Designing an antibody against a plasmid stabilization system protein

The target is a plasmid stabilization system protein from the Chryseobacterium group. The site is largely helical, with some strand residues, and mixes hydrophobic, polar and charged side chains.

Target sequence: MKITISETARISLEEIIDFLQAKWTAKEIAILQTDIRKFRQTMIDDILKHQSLEKFPNIKFTFIGKKQIKLFYEIKTDEIVIKLFWHCKKDPLQLKYLLNKYYKKSEV

Starting antibody Fv: VH: QITLKESGPTLVKPTQTLTLTCTVSGFSLTSYHVNWIRQPPGKALEWLGVIWYNDEKYYNAAFMSRLTITKDNSKNQVVLTMNNMDPVDTATYYCARPFSPSRSSPIAYWGQGTLVTVSS VL: DIQMTQSPSSLSASVGDRVTITCKASQDVNILLAWYQQKPGKAPKLLIYDFGWENTGVPDRFSGSGYGTDFTFTISSLQPEDIATYFCQQYYSKRRTFGQGTKLEIK

Modelled complex:
């Protein structure tokens, strides 16, 4: 099982890093680094324990960075794709909008 | 497809001014900053400077006095101007873009580079 | 400006060896350090960045670690195609700086 990162996830993580450089200590950023590394090393069975979104059943999330950041990911047949990093203090309506964006409308 | 391509003269005489153009495609200069980097033959990479989407500029201190970076958003062009060229300025010159607009983003997309030789 | 010092300057190793290159920053750069591979006549290629993310198409044998001022780049099992010069770069400061490079050769 391979873990990959989408372009949107790369951008969202780098935006969080920009914010954290002004707000967080070196120690707090190091904790975030450790959490991301641990997520990448997680066995598939442990990943399946994470909470699914009701509206997007293929999208799961976990908390990182002292539970201040949600890591959203999608489980596919042969890979796990990290889709978005989201700071928990940001507007939850904006989060809902972004998550809908990953499921392109096919309804007319 | 994100591409960057350097163009300009390949031979410059000492004391002349070098002008190189980076033509970009696949992204907007109103969204992303562009870096200039050079590499003398067989030597280390040297970061020269950057122009941001808002025209803010930062230069390597060793080159500040003779280096100017400008851009034209509508032409998708970033221009490097370096005055008073010397044979030690012989190098391959690259333009490059980061992954994202973030100031904390690493350089990820490089042009192929252009060799500029400074000699009599 | 922030100085980046790589060690060693050059390195010769056998296929299958574990190779380690270090990069030391003169100031704290957090996790904002990248590793590049450059083959002769080619532009540098980004290998490792941010929290140890591999760029697209980078083999699993390449890894990076470190925080603050001391960073390590590792090739777990050296392959013939890994002959290149390797550079670190900090992007913590608006004025980016590169390390001087490490030339890697195969015995």
């Amino acid at each position: 099982m391979k873990i990959t990162i989408s372009e949107t996830a790369r951008i969202s993580l780098e935006e969080i890093i920009d914010f954290l450089q002004a707000k967080w200590t070196a120690k707090e950023i190091a904790i975030l680094q450790t959490d991301i590394r641990k997520f990448r090393q997680t066995m598939i069975d442990d990943i399946l324990k994470h909470q699914s979104l009701e509206k997007f059943p293929n999208i799961k999330f976990t908390f990182i960075g002292k539970k201040q950041i949600k890591l959203f990911y999608e489980i596919k047949t042969d890979e796990i794709v990290i889709k978005l990093f989201w700071h928990c203090k940001k507007d939850p309506l904006q989060l809902k909008y972004l998550l809908n964006k990953y499921y392109k409308k096919s309804e007319v | 497809q994100i591409t960057l391509k350097e163009s300009g003269p390949t031979l410059v005489k000492p004391t002349q001014t070098l002008t190189l153009t980076c033509t970009v495609s696949g992204f907007s200069l109103t969204s992303y900053h562009v870096n200039w980097i050079r590499q003398p033959p067989g030597k280390a990479l040297e970061w020269l400077g950057v122009i941001w989407y808002n025209d803010e500029k930062y230069y390597n201190a060793a080159f500040m006095s003779r280096l100017t970076i400008t851009k034209d958003n509508s032409k998708n062009q970033v221009v490097l101007t370096m005055n008073n060229m010397d044979p030690v300025d012989t190098a391959t010159y690259y333009c490059a873009r980061p992954f994202s607009p973030s100031r904390s983003s690493p350089i990820a997309y490089w042009g192929q580079g252009t060799l500029v030789t400074v000699s009599s | 400006d922030i100085q980046m010092t790589q060690s060693p300057s050059s390195l010769s190793a056998s296929v299958g060896d574990r190779v380690t290159i270090t990069c030391k920053a003169s100031q704290d750069v957090n996790i904002l350090l990248a590793w590049y591979q450059q083959k002769p006549g080619k532009a540098p290629k980004l290998l490792i960045y941010d929290f140890g993310w591999e760029n697209t198409g980078v083999p699993d044998r390449f890894s990076g670690s470190g925080y603050g001022t001391d960073f390590t780049f590792t090739i777990s099992s050296l392959q013939p195609e890994d002959i290149a010069t390797y550079f670190c770069q900090q992007y913590y400061s608006k004025r980016r700086t590169f390390g001087q490079g490490t030339k890697l050769e195969i015995k």

Heavy- and light-chain residues carry the prefixes H: and L:, target residues carry none, and numbering is sequential along each chain. All structures and binding outcomes here are computed, not measured. Each trial modifies the working design, the best so far, and is compared with it.

1. In CDR-L1, L:I31 rests against I29 and Q33. What does the substitution L:I31T do? Prediction: binding weakens. The threonine cannot be placed reliably, but a polar group may be a poor neighbor for I29.

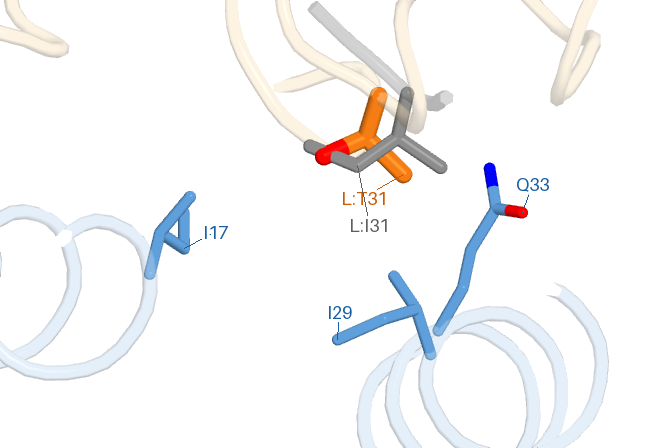
L:I31T near I17, I29 and Q33, with the old side chain gray, the new one orange and target residues blue. Each close-up shows one of several predicted models, with close polar atoms joined by dashes; a bond that most other predictions lack is treated as absent in the text.

2. In CDR-H3, H:R103 hydrogen-bonds to D18 through its backbone. What follows from H:R103S? Prediction: binding is about the same, and arginine stays. Serine keeps the backbone bond and adds its own to D18, suggesting that the long side chain contributes little.

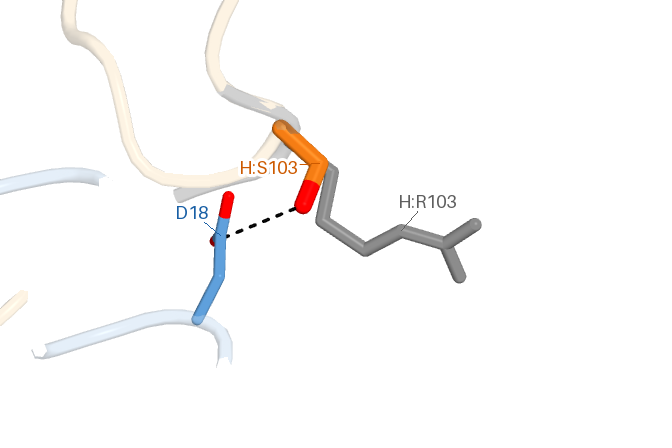
H:R103S beside D18.

3. H:S100 contacts I11 and E14, and H:S102 bonds to E14 and D18. In CDR-L2, L:D50 lies near the like-charged E14 and L:N55 grazes R10. How do H:S100F, H:S102I, L:D50G and L:N55L fare together? Prediction: the calculation disfavors them. Their placement is uncertain, but losing the serine hydroxyls may outweigh any relief of charge repulsion.

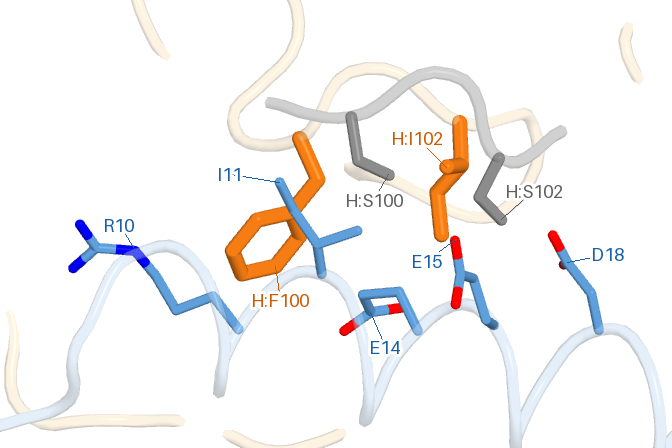
H:S100F and H:S102I near I11, E14 and D18.

4. L:F51 nestles among L13, I17, L32, Q33 and I36, while the L:G52 backbone bonds to R40. What about L:F51R with L:G52W? Prediction: the pair is expected to hurt. No dependable structure emerges, though a charge would plausibly sit badly in this mostly hydrophobic patch.

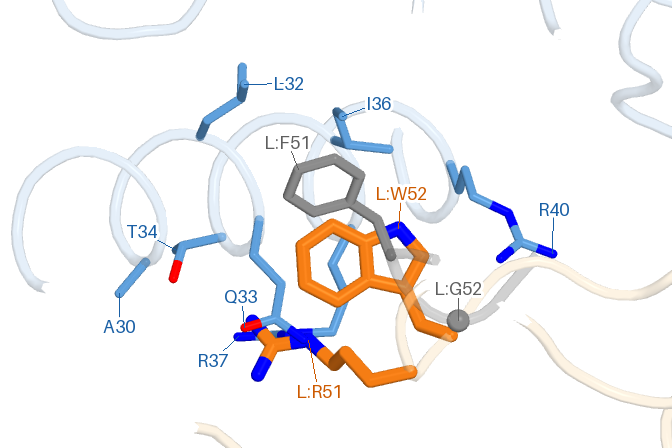
L:F51R and L:G52W laid onto the earlier pose, near L32, Q33, I36 and R40.

5. With L:F51 in that same patch and L:T56 just reaching R10, what do L:F51M and L:T56W bring? Prediction: the modelled interaction gets weaker. The new contacts are unresolved. Flexible methionine may fill the patch less well than a ring, but tryptophan could share the blame.

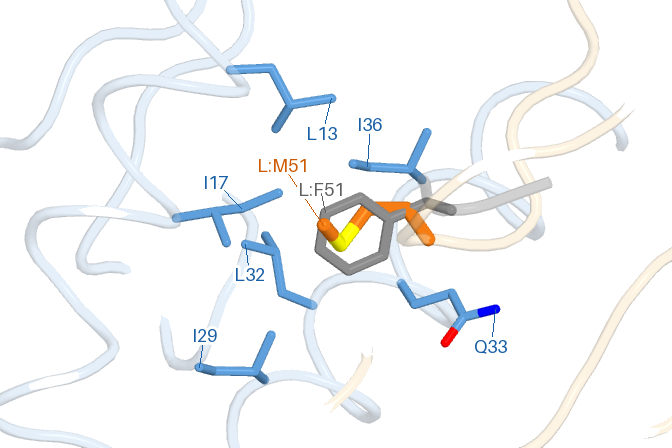
L:F51M among L13, I17, L32 and I36.

6. H:S100 touches I11 and bonds to E14, and the H:R103 backbone holds D18. What happens with H:S100G and H:R103K? Prediction: binding is stronger, and both join the working design. Lysine retains the backbone bond and also bonds to Q21. Glycine only brushes E14, and H:S102 loses its bond to the E14 backbone. The Q21 bond or a more pliable loop may compensate.

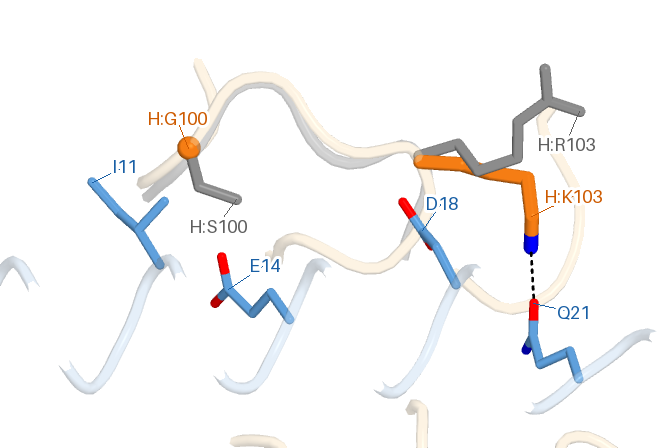
H:R103K and H:S100G near I11, E14, D18 and Q21.

7. H:S104 lies against I17 and bonds to D18 through both backbone and side chain, while L:G52 bonds to R40. Where do H:S104F and L:G52N lead? Prediction: they are strongly disfavored. The geometry is uncertain, but phenylalanine has no hydroxyl for D18 and may crowd the helix.

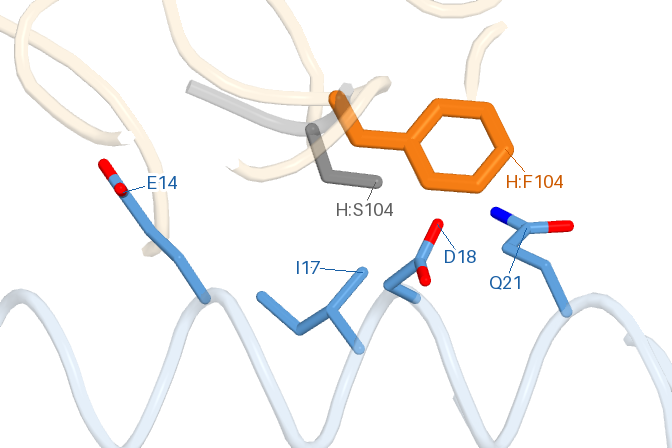
H:S104F near I17, D18 and Q21.

8. L:G52 meets R40 through its backbone alone. What does L:G52F do? Prediction: it strengthens binding and enters the working design. The ring only skims Q33 and R40, and the backbone bond disappears. However, L:L32 now packs against Q21, and L:D50 against E14 and I17, so the benefit may be indirect.

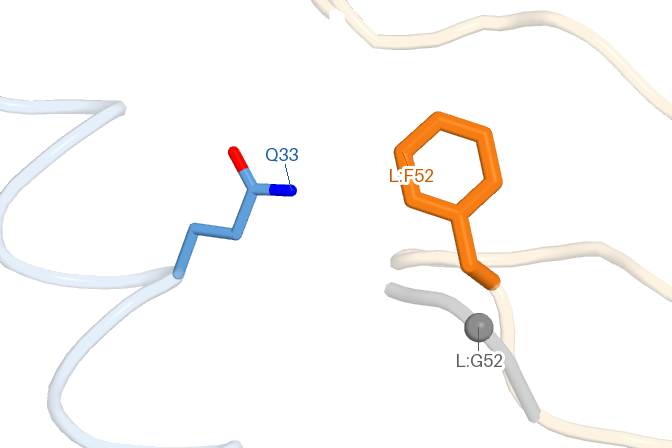
L:G52F beside Q33.

9. L:E54 forms a salt bridge with R40 and a backbone bond to R10. What comes of L:E54F? Prediction: binding is much weaker. Phenylalanine scarcely reaches I3 and R40, the antibody shifts, and L:L32 leaves I17 and Q21. The charge pair probably helps position the light chain.

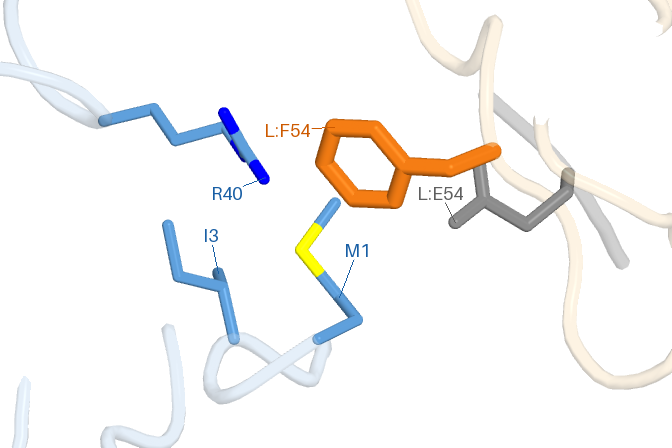
L:E54F near M1, I3 and R40.

10. H:G100 brushes E14, the H:K103 backbone bonds to D18, L:V29 has no lasting target contact, and L:F52 skims Q33 and R40. What of H:G100S, H:K103P, L:V29I and L:F52G? Prediction: the set is expected to hurt greatly. Serine regains its E14 bond and glycine its R40 bond, while isoleucine stays off the target. Proline, lacking a backbone NH, loses the D18 bond, a plausible contributor.

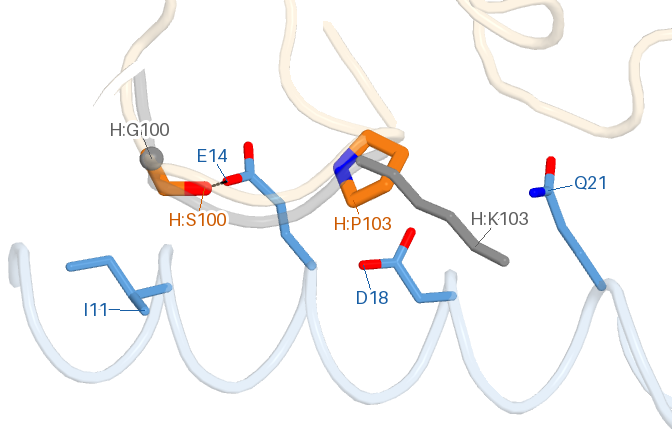
H:G100S and H:K103P near E14, D18 and Q21.

11. H:S102 and H:S104 both bond to D18 and lie against E14 and I17, respectively. How do H:S102G and H:S104K compare? Prediction: the modelled interaction gets far weaker. In a shifted pose, glycine grazes E7, and lysine pairs with E14 while its backbone bonds to R10. The new salt bridge apparently cannot replace the bonds to D18.

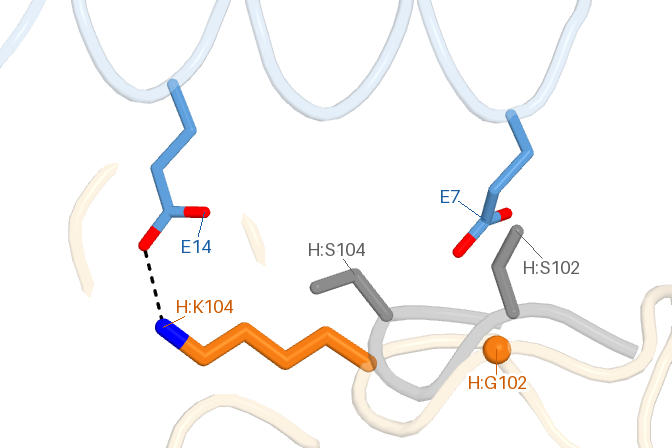
H:S104K and H:S102G near E7 and E14, with the old binder laid onto the new pose.

12. H:S104 bonds to D18 and Q21, L:N30 and L:I31 lightly touch I29, and L:W53 spreads over I5, R10, I36, R40 and I82. What results from H:S104R, L:N30W, L:I31Y and L:W53E? Prediction: the calculation heavily disfavors them. The antibody docks differently, with arginine pairing with D18, glutamate with K2, and the new rings covering hydrophobic residues including L13 and I17. Losing the L:W53 anchor may drive the rearrangement.

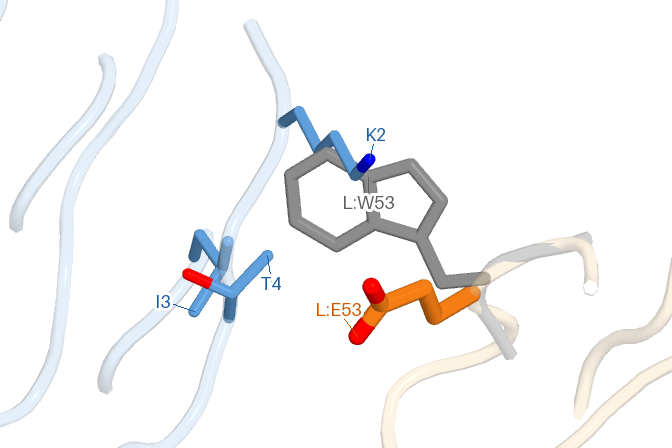
L:W53E near K2, I3 and T4, with the old binder laid onto the new pose.

13. H:F99 covers E7, R10 and I11, H:K103 holds D18, framework L:Y49 bonds to R10, and L:F51 fills its hydrophobic patch. What do H:F99Y, H:K103N, L:Y49W and L:F51H do? Prediction: they weaken binding. Tyrosine preserves the packing, and tryptophan lies on R10 and bonds to E14. Asparagine gives up the D18 bond and histidine merely grazes Q33 and R37, either of which could explain the decline.

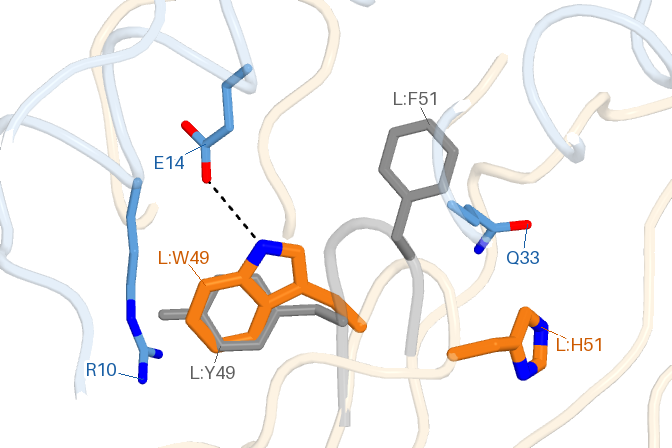
L:F51H and L:Y49W near R10, E14 and Q33, with the old binder laid onto the new pose.

14. H:P106 brushes E14, H:A108 has no stable target contact, L:I31 skims I29 and Q33, and L:Y92 meets Q21. What about H:P106S, H:A108D, L:I31A and L:Y92F? Prediction: the calculation favors the set, which joins the working design. Serine bonds to R10, and both H:D108 and L:D50 form salt bridges with it. Alanine fits against Q33 and phenylalanine against Q21. Polar partners should suit R10, though no substitution can be credited alone.

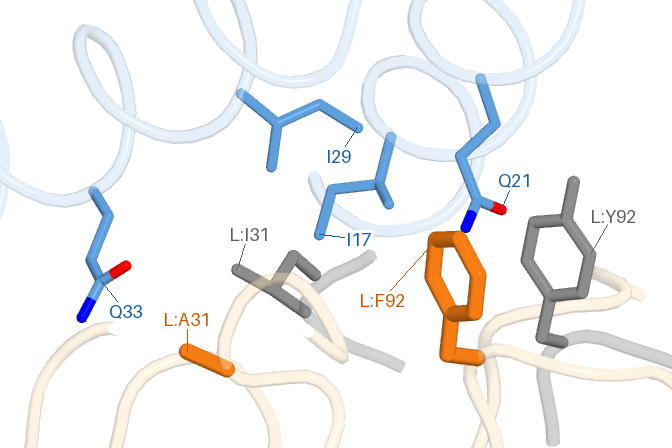
L:I31A and L:Y92F near I17, Q21, I29 and Q33.

15. H:F99 spans E7, R10 and I11, and H:S106 now bonds to R10. How do H:F99M and H:S106Q fare? Prediction: binding is far weaker. Methionine keeps only R10, glutamine bonds to E14 instead, and the salt bridges to R10 vanish. Reduced packing and a disrupted polar network may both matter.

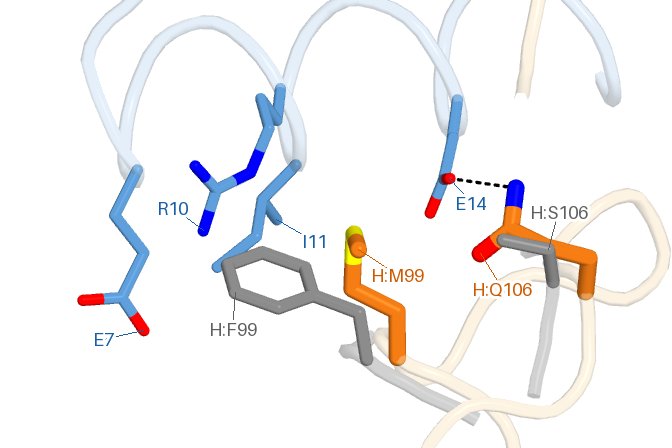
H:F99M and H:S106Q near E7, R10, I11 and E14.

16. H:F99 has those same neighbors, and L:L32 rests on I17. What if H:F99M accompanies L:L32F? Prediction: the pair is expected to hurt badly. Methionine again holds only R10. The new ring reaches I17 and Q21, but H:K103 and H:S104 lose their backbone bonds to D18, perhaps because its bulk displaces CDR-H3.

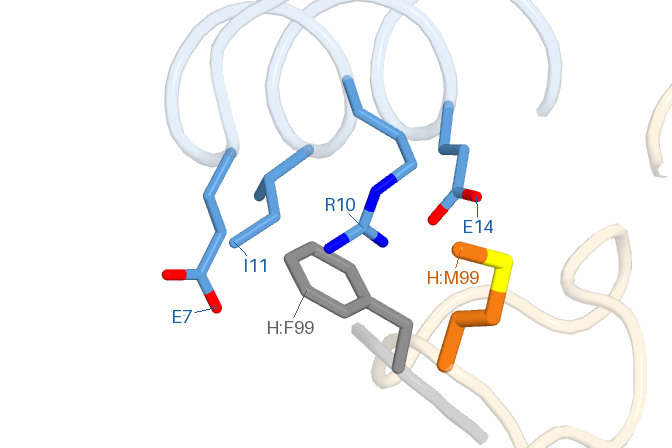
H:F99M near E7, R10, I11 and E14.

17. H:G100 grazes E14, H:K103 holds D18, H:D108 pairs with R10, and L:F92 lies on Q21. What follows the reversions H:G100S, H:K103R, H:D108A and L:F92Y? Prediction: binding is essentially unchanged, and the working design stands. The D18 and Q21 contacts persist and serine bonds to E14, while H:A108 and H:S106 lack bonds to R10. Gains at E14 may offset losses at R10.

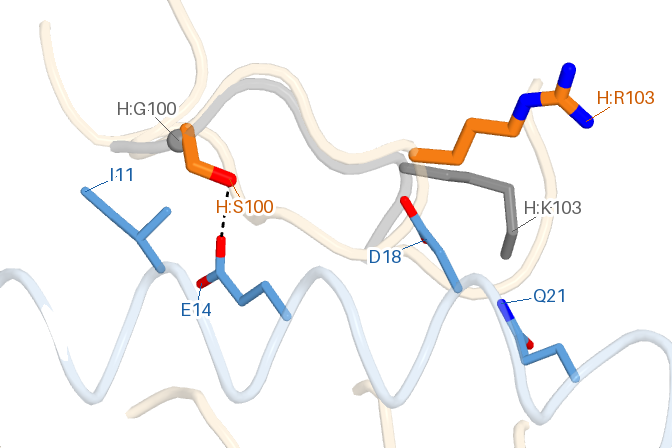
H:K103R and H:G100S near I11, E14, D18 and Q21.

18. H:F99 still sits over E7, R10 and I11. What does H:F99E do alone? Prediction: the modelled interaction weakens. Glutamate touches E7 and R10 but loses I11, and L:D50 loses its salt bridge to R10. Repulsion from E7 and poorer hydrophobic packing are likely causes.

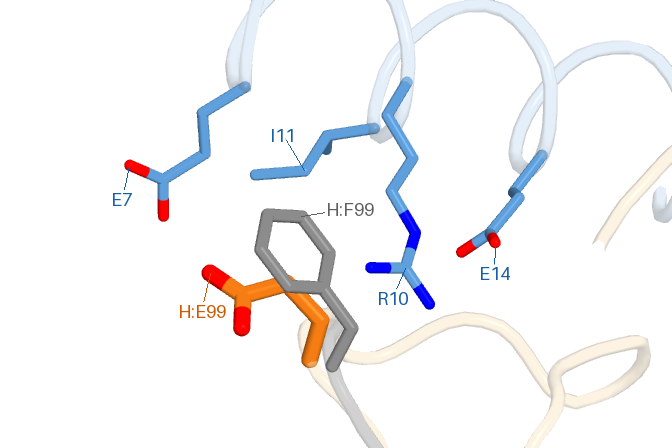
H:F99E near E7, R10, I11 and E14.

The best design is that of trial 14, carrying H:S100G, H:R103K, H:P106S, H:A108D, L:I31A, L:G52F and L:Y92F. Its predicted binding is far stronger than the starting antibody's, and its interface is modelled with moderate confidence.

Final sequence: VH: QITLKESGPTLVKPTQTLTLTCTVSGFSLTSYHVNWIRQPPGKALEWLGVIWYNDEKYYNAAFMSRLTITKDNSKNQVVLTMNNMDPVDTATYYCARPFGPSKSSSIDYWGQGTLVTVSS VL: DIQMTQSPSSLSASVGDRVTITCKASQDVNALLAWYQQKPGKAPKLLIYDFFWENTGVPDRFSGSGYGTDFTFTISSLQPEDIATYFCQQYFSKRRTFGQGTKLEIK

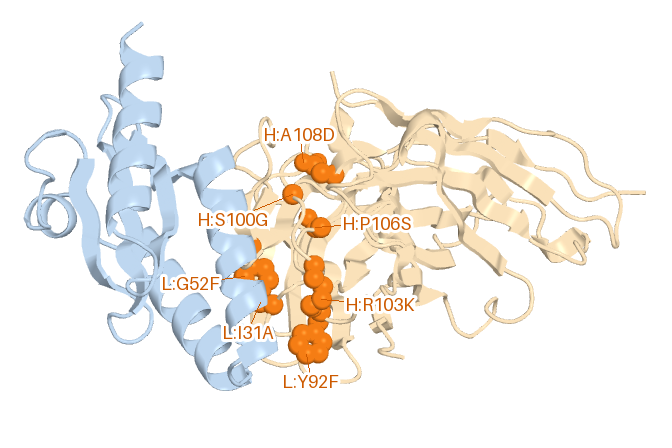
The final complex, with the target pale blue, the binder pale orange and side chains that differ from the start as orange spheres.

What does this target want from a binder? In CDR-L2, the predictions favor aromatic rings on the hydrophobic surface, L:F51 against L13, I17 and I36 and L:W53 against I5, I36 and I82, with acidic L:E54 paired to R40. They also prefer L:F52 to glycine. In CDR-H3, they favor aromatic H:F99 over R10 and I11, small hydroxyl side chains at H:S102 and H:S104 along E14 and D18, and a backbone at H:K103 free to bond to D18. Polar partners for R10 appear useful, although the H:D108 salt bridge seems replaceable.

The calculations argue against charges in place of the aromatic anchors, bulk at H:S104, proline at H:K103 and loss of the acid at L:E54. The evidence is clearest for H:F99, L:F52 and L:E54, where single substitutions isolate the effect; most other preferences are inferred from combinations.